A binder for this target has to solve a mixed chemical problem. The site is built from helices, with a strand and a short turn beside them, and much of its surface is greasy: leucines, valines and alanines that water covers poorly and that a binder can bury. Among them sit acidic residues, an asparagine and an arginine, which penalize a binder that brings only grease or the wrong charge. The target is Toxin, a bacterial protein, shown here as a sequence that may be a single domain. The binder is a nanobody, which meets its target mainly through three loops, CDR1, CDR2 and CDR3. Every structure and every change in binding described here is computed from models, and none has been tested at the bench.

Target sequence: MSRADFTVVLSELAALDLADILQYTLEQWGERQMNLYAAKLNRGVRQLAANPQLGKPREDWFPGCRCFPVEHHLALYAVVEHEVRIARFFHERVDVPRHLP

Starting nanobody: QVQLQESGGGLVQAGGSLRLSCAASGNISSLNLMGWYRQAPGKEREFVAAITRSGVTIYADSVKGRFTISRDNAKNTVYLQMNSLKPEDTAVYYCASLDQFYWGQGTQVTVSS

Predicted complex (target, then binder):
């Protein structure tokens, strides 16, 4: 019996991060590459929805934090009830603590 | 689960306008990034526009200046105002919840010469 996937929920900041990523990709590489990257991000987040424990615990960043690499970005999230609550998408080269409140 | 219901598609002459609507229901607490994609026959699905709950917008280059995405958070509805339509805009248009990675059934837009 397969488990039902977790519901993915983006914070407003994560939604803004995602919009910035897509806008940057569009500006630098055009519509085709932006569409391809969006599809890859979607597949990575679906993997996380199916297996929320895939991300590495990072309690040092904030309580309950897990991080999961999706392409060239990191999804920072926590699991609450039956939800994967994505707090942020950062570029993989970002020094995360410097960009957290 | 979220449910997305598109409407407003149809047949229109080139240069005309259409307004698409996408009403969301069900689990709507997480509808932070909503948008539209489209797929023409024989082509890959492509991004059209997206809008955050706070009103930040992004548009594909092919529709900038002609299409406007907007939303009414009280009604949980996202709109796509399509002006100056071209035959190249002919496609099935899909509403999407990008933060739930979920797609509607699509609505056909056909732009005739």
């Amino acid at each position: 019996m397969s488990r039902a996937d977790f519901t993915v929920v983006l914070s407003e900041l994560a939604a803004l991060d995602l919009a910035d990523i897509l806008q940057y990709t569009l500006e630098q590489w055009g519509e085709r590459q932006m569409n391809l990257y969006a599809a890859k991000l979607n597949r990575g987040v679906r993997q996380l929805a199916a297996n929320p424990q895939l991300g590495k615990p990072r309690e040092d960043w904030f309580p309950g934090c897990r991080c999961f690499p999706v392409e060239h970005h990191l999804a920072l999230y926590a699991v609450v009830e039956h939800e994967v609550r994505i707090a942020r998408f950062f570029h993989e080269r970002v020094d995360v603590p410097r960009h957290l409140p | 689960q979220v449910q997305l219901q598109e409407s407003g598609g149809g047949l229109v002459q080139a240069g005309g306008s259409l307004r698409l609507s996408c009403a969301a229901s069900g689990n709507i607490s997480s509808l932070n990034l909503m948008g539209w994609y489209r797929q023409a026959p024989g082509k890959e699905r492509e991004f059209v526009a997206a809008i955050t709950r706070s009103g930040v917008t992004i548009y594909a280059d092919s529709v900038k200046g002609r299409f406007t995405i907007s939303r009414d958070n009280a009604k949980n509805t996202v709109y796509l105002q399509m002006n100056s339509l071209k035959p190249e805009d002919t496609a099935v248009y899909y509403c999407a919840s990008l933060d739930q990675f979920y797609w509607g059934q699509g609505t056909q837009v056909t732009v005739s010469s």

Residues are numbered sequentially along each chain as shown, not by an antibody scheme. On the target, V8, V9 and L10 lie in the strand, S11 in the turn, and E12, A15, L16, L18, A19, D20 and L22 in helix, as do E31, M34, L41, N42, V45 and R46. The starting nanobody has no placement on this surface that the model supports with confidence, so its own contacts cannot be read. It is the first reference.

The first step makes two edits, N32R in CDR1 and T52Q in CDR2. The pair ranks lower than the reference, which stays. One edit adds a positive charge and the other a longer amide, but neither design has a trustworthy placement, so the contacts cannot explain the drop or divide it between the two.

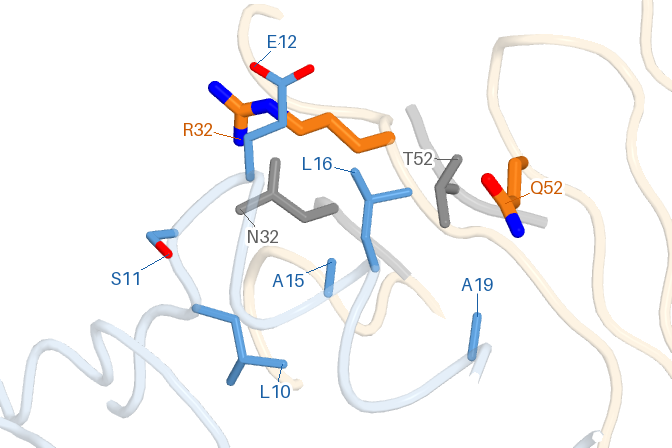
Close-up of N32R and T52Q, with the old side chains in gray, the new ones in orange and target residues L10, S11, E12, A15, L16 and A19 in blue. Each close-up shows one of several predicted models, with close polar atoms joined by dashes; some don't hold up in repeat predictions, and the text doesn't count them.

The next step is T52N, a single edit in CDR2 that exchanges a small side chain with a methyl group for a more polar amide. Predicted affinity falls, and the reference is kept. Again the modelled placement is too uncertain, before and after, to say what residue 52 touches.

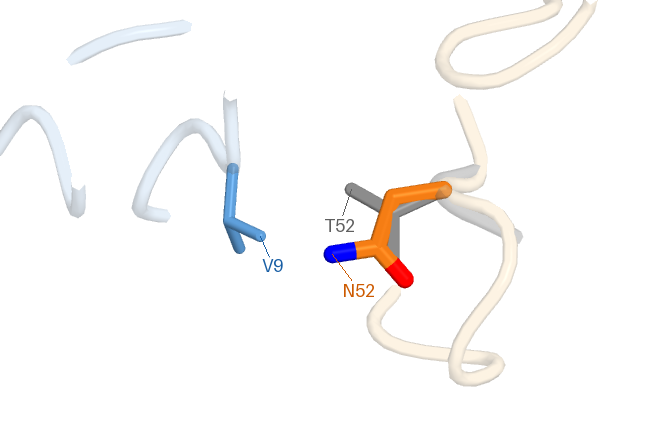
Close-up of T52N, the old binder laid onto the new pose, with target residue V9 drawn.

L33I, in CDR1, moves a branch point along a side chain without changing its greasy character. The variant scores below the reference and is not carried forward. Both residues are hydrophobic, so polarity is not the issue; shape may be, but no reliable contacts exist to show it.

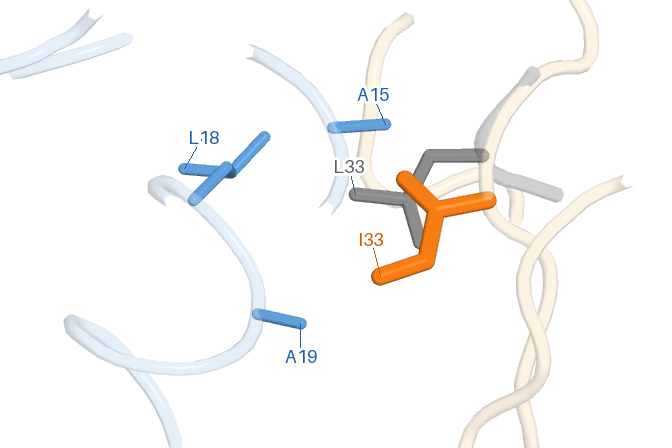
Close-up of L33I, with target residues A15, L18 and A19 drawn.

Three edits now come together: R53S and V56R in CDR2, and F101W in CDR3. The modelled interface improves greatly, and this design becomes the reference. It also gains a placement that can be read. The binder's R56 forms a salt bridge with the target's D20, while W101 lies against V8, L10, L18, N42 and V45 and hydrogen-bonds to N42. S53 has no lasting contact. Opposite charges and a large aromatic ring plausibly suit this surface, though the step cannot say how much each edit contributes.

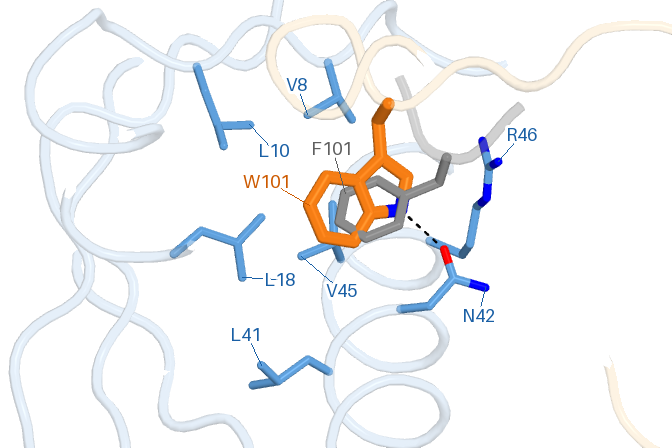
Close-up of F101W, with target residues V8, L10, L18, L41, N42, V45 and R46 drawn.

S30N and N32K in CDR1 are joined with D99G in CDR3. The result is about level with the reference, which remains. S30 had only grazed L10; N30 rests on V9 and hydrogen-bonds to the backbone of L10. K32 keeps N32's contact with E12 and adds a hydrogen bond to L10's backbone. Against that, G99 loses the backbone-to-backbone hydrogen bond that D99 made with L10, and L33 no longer touches A15. Gains and losses may roughly cancel.

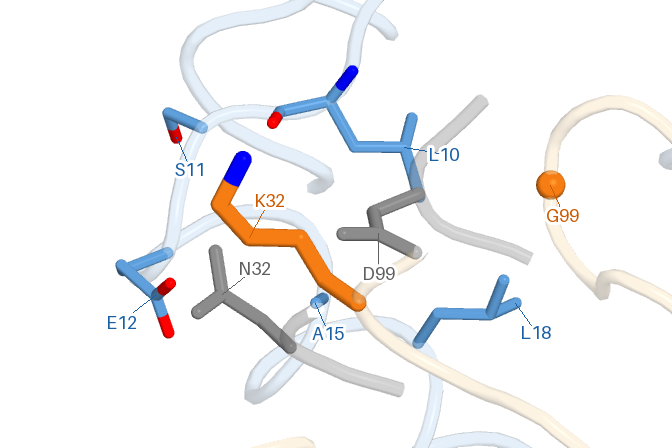
Close-up of N32K and D99G, with target residues L10, S11, E12, A15 and L18 drawn.

D99Y, in CDR3, replaces a small acid with a large aromatic ring. On this reference it ranks lower, and D99 is retained. The binder resettles, the backbone hydrogen bond between D99 and L10 disappears, and Y99 makes only slight contact with L22, A38 and N42. L33 also loses A15 and A19. The likely reason is that the ring finds too little surface here to repay what is lost.

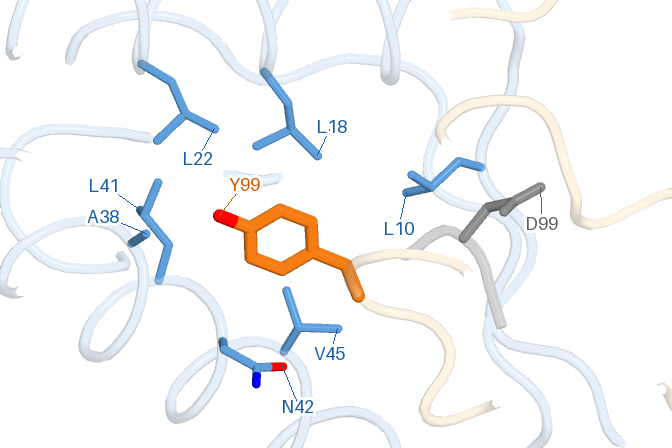
Close-up of D99Y, the old binder laid onto the new pose, with target residues L10, L18, L22, A38, L41, N42 and V45 drawn.

W101F, also in CDR3, trims the tryptophan to a smaller ring. Predicted affinity falls steeply, and W101 stays in the reference. The tryptophan had covered V8, L10, L18, N42 and V45 and hydrogen-bonded to N42; with phenylalanine, no dependable placement remains. A smaller ring that cannot hydrogen-bond through its side chain may be too weak an anchor for this particular pose.

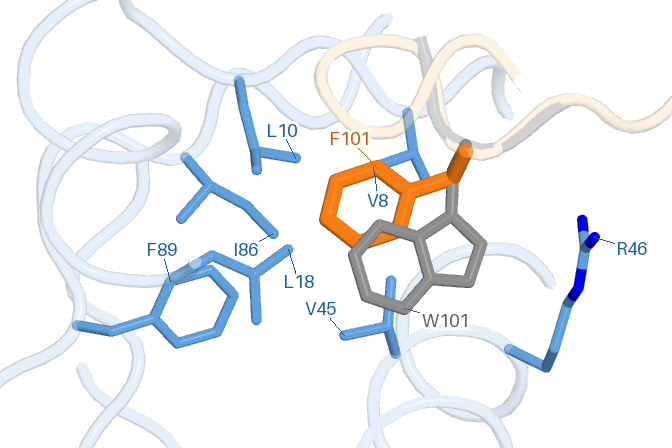
Close-up of W101F, the variant laid onto the earlier design's pose, with target residues V8, L10, L18, V45, R46, I86 and F89 drawn.

N32S and L33W in CDR1 are combined with D99Y in CDR3. The trio scores far below the reference and is set aside. In the reference, N32 touches E12, L33 nestles against A15, L18 and A19, and D99 bonds through its backbone to L10. None of these contacts can be confirmed in the variant, whose placement is uncertain. Two large rings entering at once may crowd the site, but the edits cannot be separated.

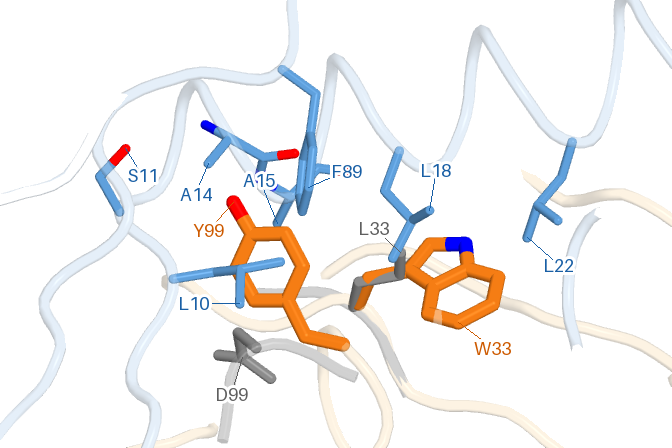
Close-up of D99Y and L33W, the variant laid onto the earlier design's pose, with target residues L10, S11, A14, A15, L18, L22 and F89 drawn.

N32Q, in CDR1, keeps the amide and lengthens the side chain. It ranks higher, and Q32 enters the reference. Where N32 had leaned on E12, Q32 reaches L10 and A15 and hydrogen-bonds to L10's backbone. The binder moves as a whole: S30 gains its own hydrogen bond to that backbone and F47, in the framework, settles on E31, while L33 gives up A15 and A19. The extra reach of a neutral amide probably helps.

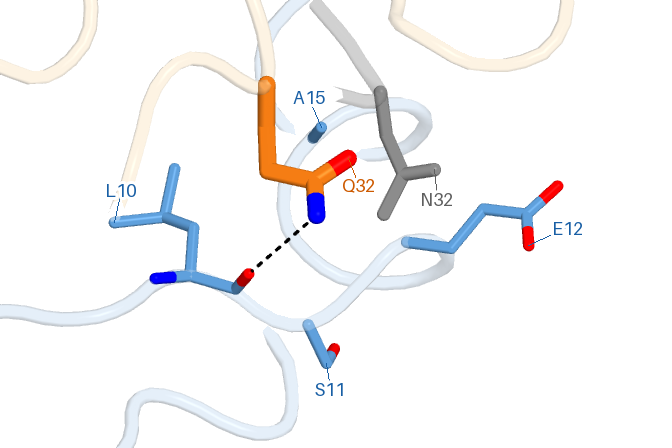
Close-up of N32Q, with target residues L10, S11, E12 and A15 drawn.

W101F is now made on the new reference. Once more the modelled interface deteriorates badly, and W101 is kept. In this pose the tryptophan sits on A38, A39 and N42 with no hydrogen bond listed, so a lost hydrogen bond cannot be the explanation here. The reduced aromatic surface is a likelier cause, although the variant has no reliable placement in which to check it.

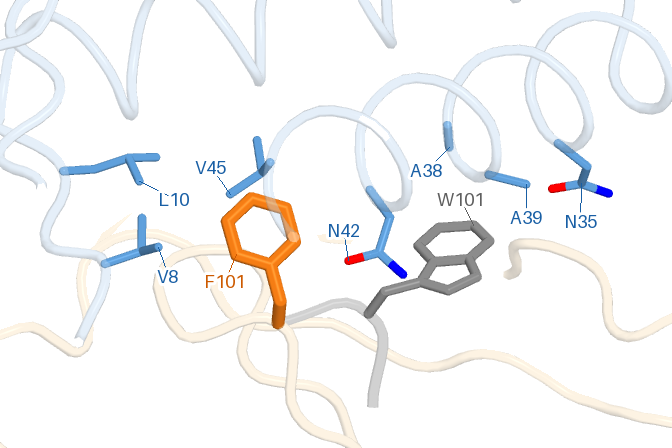
Close-up of W101F, with target residues V8, L10, N35, A38, A39, N42 and V45 drawn.

The next trio is S30T in CDR1, Y59N beside CDR2 and L98F in CDR3. It falls far below the reference and goes no further. T30 still touches V9 but loses S30's hydrogen bond to the backbone of L10. N59 grazes L26 just as Y59 did, and F98 covers L18 and L22, where L98 had only brushed L22. F47's backbone hydrogen bond passes from E31 to N35. These mixed changes do not account for so large a drop.

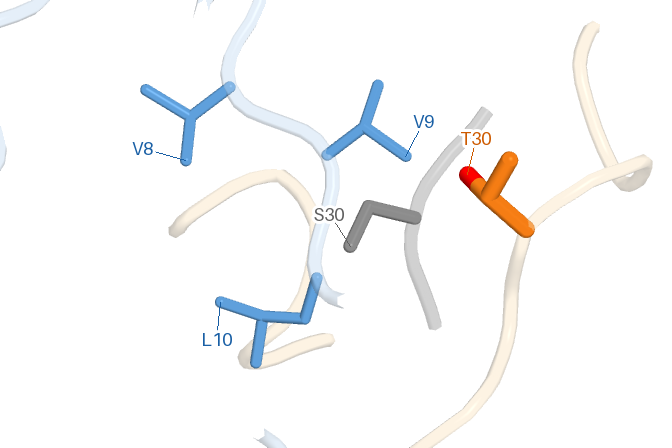
Close-up of S30T, with target residues V8, V9 and L10 drawn.

D99Y returns, this time beside Q32. Now it scores above the reference and is carried forward. D99 had rested on L10; Y99 instead lies against L18, L41 and N42. As the binder shifts, T52 gains A15 and I58 gains L22, both in CDR2, while S30 loses its hydrogen bond to L10's backbone. The same edit fared worse beside N32, where the ring made only slight contacts. An aromatic ring seems to pay here only when the pose gives it a greasy surface to cover.

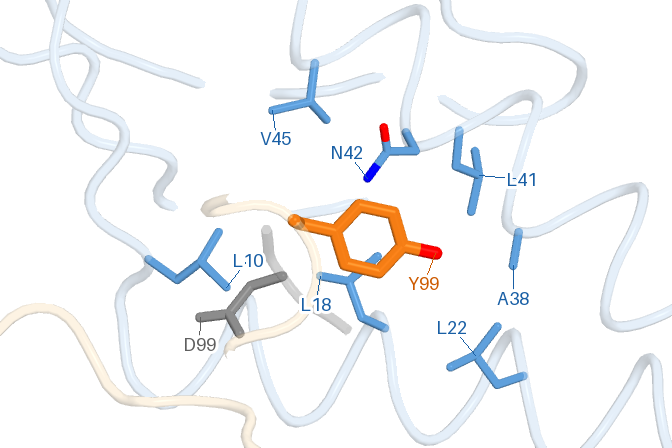
Close-up of D99Y, with target residues L10, L18, L22, A38, L41, N42 and V45 drawn.

I28T, in CDR1, swaps a greasy side chain for a smaller, more polar one. Predicted affinity is essentially unchanged, and the reference keeps I28. Neither residue makes a lasting contact with the target, which fits the flat result.

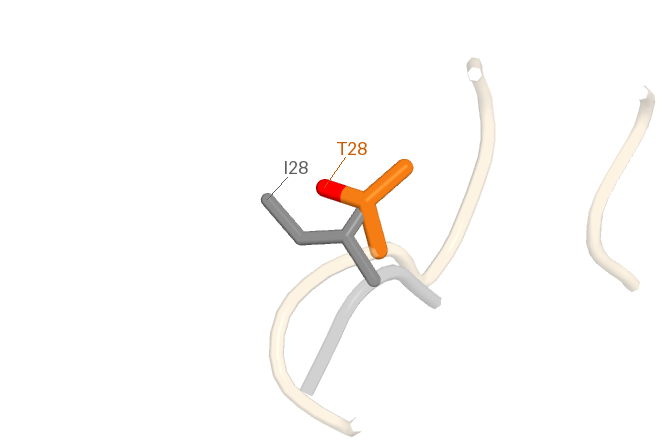
Close-up of I28T, with no target residue near enough to be drawn.

Three larger side chains arrive together: S30H and Q32Y in CDR1, and T52Y in CDR2. The design ranks far lower, and the reference is unchanged. In it, Q32 touches L10, S11 and E12, T52 fits against A15 and L16, and S30 has no lasting contact. The variant's placement is unreliable. Added bulk may be hard to fit where compact side chains already sit close, but no single edit can be blamed.

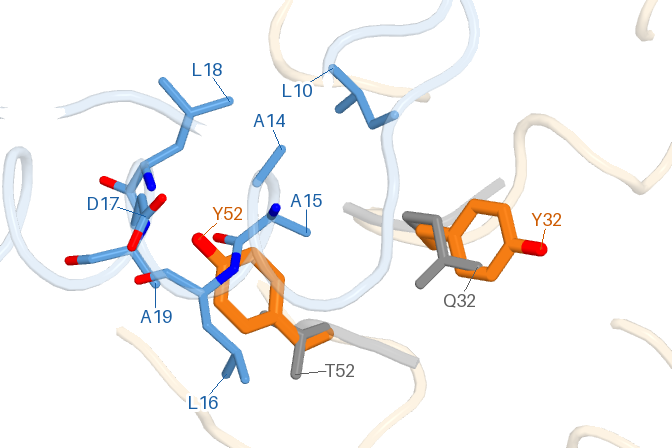
Close-up of Q32Y and T52Y, the variant laid onto the earlier design's pose, with target residues L10, A14, A15, L16, D17, L18 and A19 drawn.

S53E and R56P both fall in CDR2. Together they send predicted affinity down sharply, and S53 and R56 remain. R56 had covered L16 and A19 and held a salt bridge with D20, which proline, having no charge, cannot form. S53 had only skimmed E12, and a glutamate there would set like charges near each other. Either effect could contribute; the variant has no dependable placement to separate them.

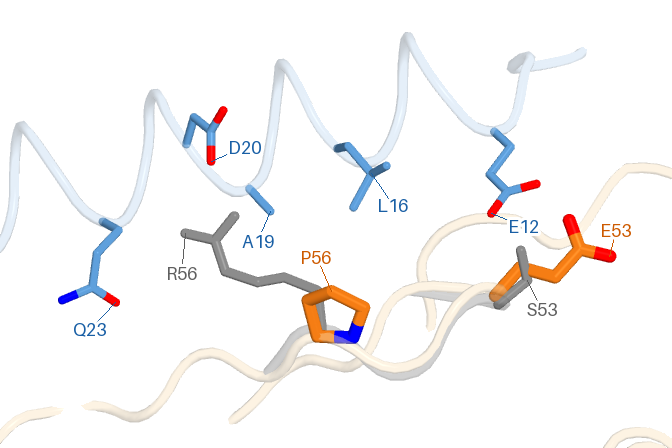
Close-up of R56P and S53E, the variant laid onto the earlier design's pose, with target residues E12, L16, A19, D20 and Q23 drawn.

W101F is made again, now with Y99 in place. This time it lands about level with the reference, which retains W101. F101 covers the same V8, N42, V45 and R46 as the tryptophan and loses only the hydrogen bond to N42. Elsewhere, F47 gains a backbone hydrogen bond to N35, and A60 settles on E31. With the aromatic contacts preserved, that one hydrogen bond appears to matter little in this pose.

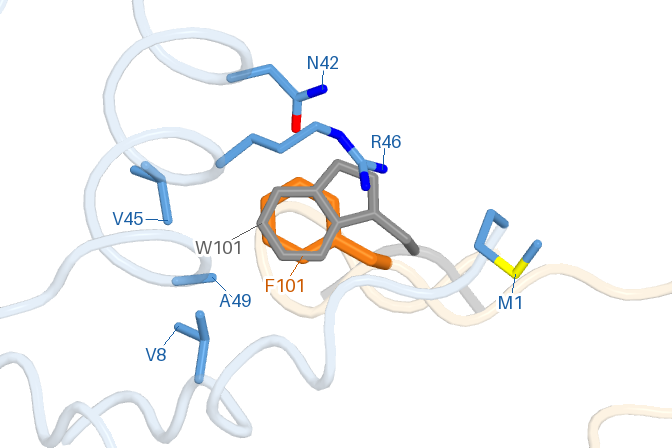
Close-up of W101F, with target residues M1, V8, N42, V45, R46 and A49 drawn.

L33F in CDR1 is paired with S53G in CDR2. The pair ranks higher and becomes the reference. L33 had touched only L18; F33 spreads over A15, L18, A19 and L22. S53's faint contact with E12 vanishes with glycine, and Q32 gives up S11. The larger greasy surface of F33 is the plausible source of the gain, though S53G was not tried alone.

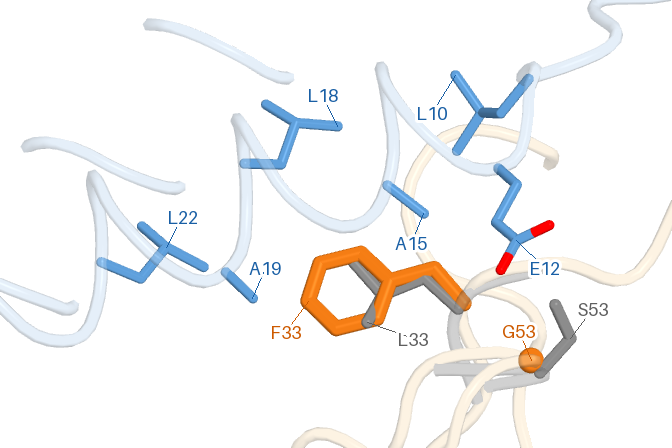
Close-up of L33F and S53G, with target residues L10, E12, A15, L18, A19 and L22 drawn.

W101Q, in CDR3, exchanges the aromatic ring for a polar amide. It scores below the reference, and W101 holds its place. The tryptophan had lain against V8, N42, V45, R46 and A49 and hydrogen-bonded to N42; Q101 keeps only R46. An amide offers little to the greasy part of this patch, which probably explains the loss.

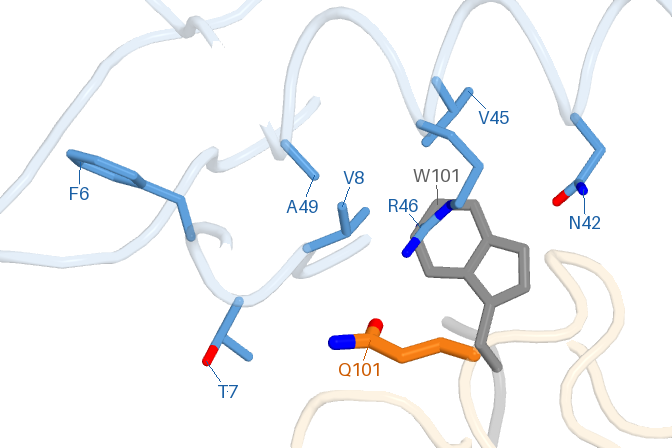
Close-up of W101Q, with target residues F6, T7, V8, N42, V45, R46 and A49 drawn.

The overall best is therefore the design reached with L33F + S53G. It ranks far above the starting nanobody, with a modelled interface that can be read with confidence, and it differs from the start by N32Q, L33F, R53G, V56R, D99Y and F101W.

Final nanobody: QVQLQESGGGLVQAGGSLRLSCAASGNISSLQFMGWYRQAPGKEREFVAAITGSGRTIYADSVKGRFTISRDNAKNTVYLQMNSLKPEDTAVYYCASLYQWYWGQGTQVTVSS

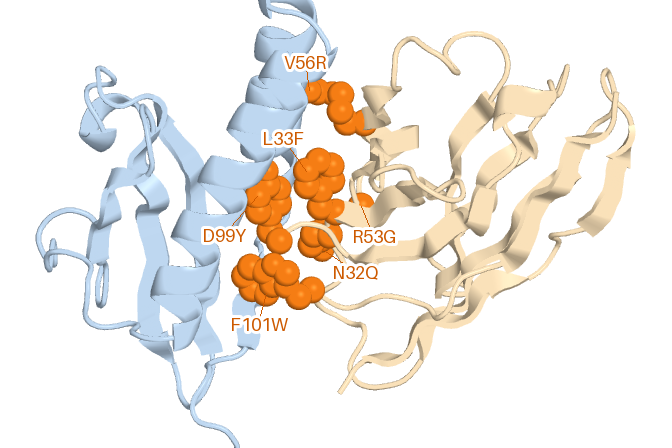
The whole final complex, with the target in pale blue, the binder in pale orange and the side chains that differ from the start as orange spheres.

For this target, the predictions favor aromatic side chains over the greasy helices, helped by a few well-placed polar ones. In CDR3, position 101 calls for a ring against V8, N42 and V45. Tryptophan is the safest choice: phenylalanine matches it only once Y99 is present, and glutamine is worse. Position 99 favors tyrosine against L18, L41, N42 and V45, but only in a pose that exposes that surface, since the same edit loses beside N32.

In CDR1, position 33 needs a greasy side chain for A15, L18, A19 and L22. Phenylalanine looks best, although its gain came with S53G; isoleucine fell short in the starting design, and tryptophan failed in company. Position 32 favors glutamine, a neutral amide long enough to reach L10 and E12. No other residue tried there improved a design, though all but glutamine came with other edits.

In CDR2, position 56 suits arginine, which pairs with the target's D20 and covers L16; losing it to proline coincided with a collapse, but S53E was present too. Threonine fits position 52, against A15 and L16. Asparagine there was worse in the starting design, and larger side chains failed only in company. Position 53 needs little, and glycine is accepted, while a glutamate near E12 is a doubtful choice.

What to avoid, then, is a polar side chain in place of the ring at 101, several bulky changes at once, and more negative charge near the target's acids. The binder's own E46 and D61 already lie close to E31, a like-charge strain that no step tests. Because the same edit can win in one pose and lose in another, the predictions also favor trying an edit again after the binder has shifted.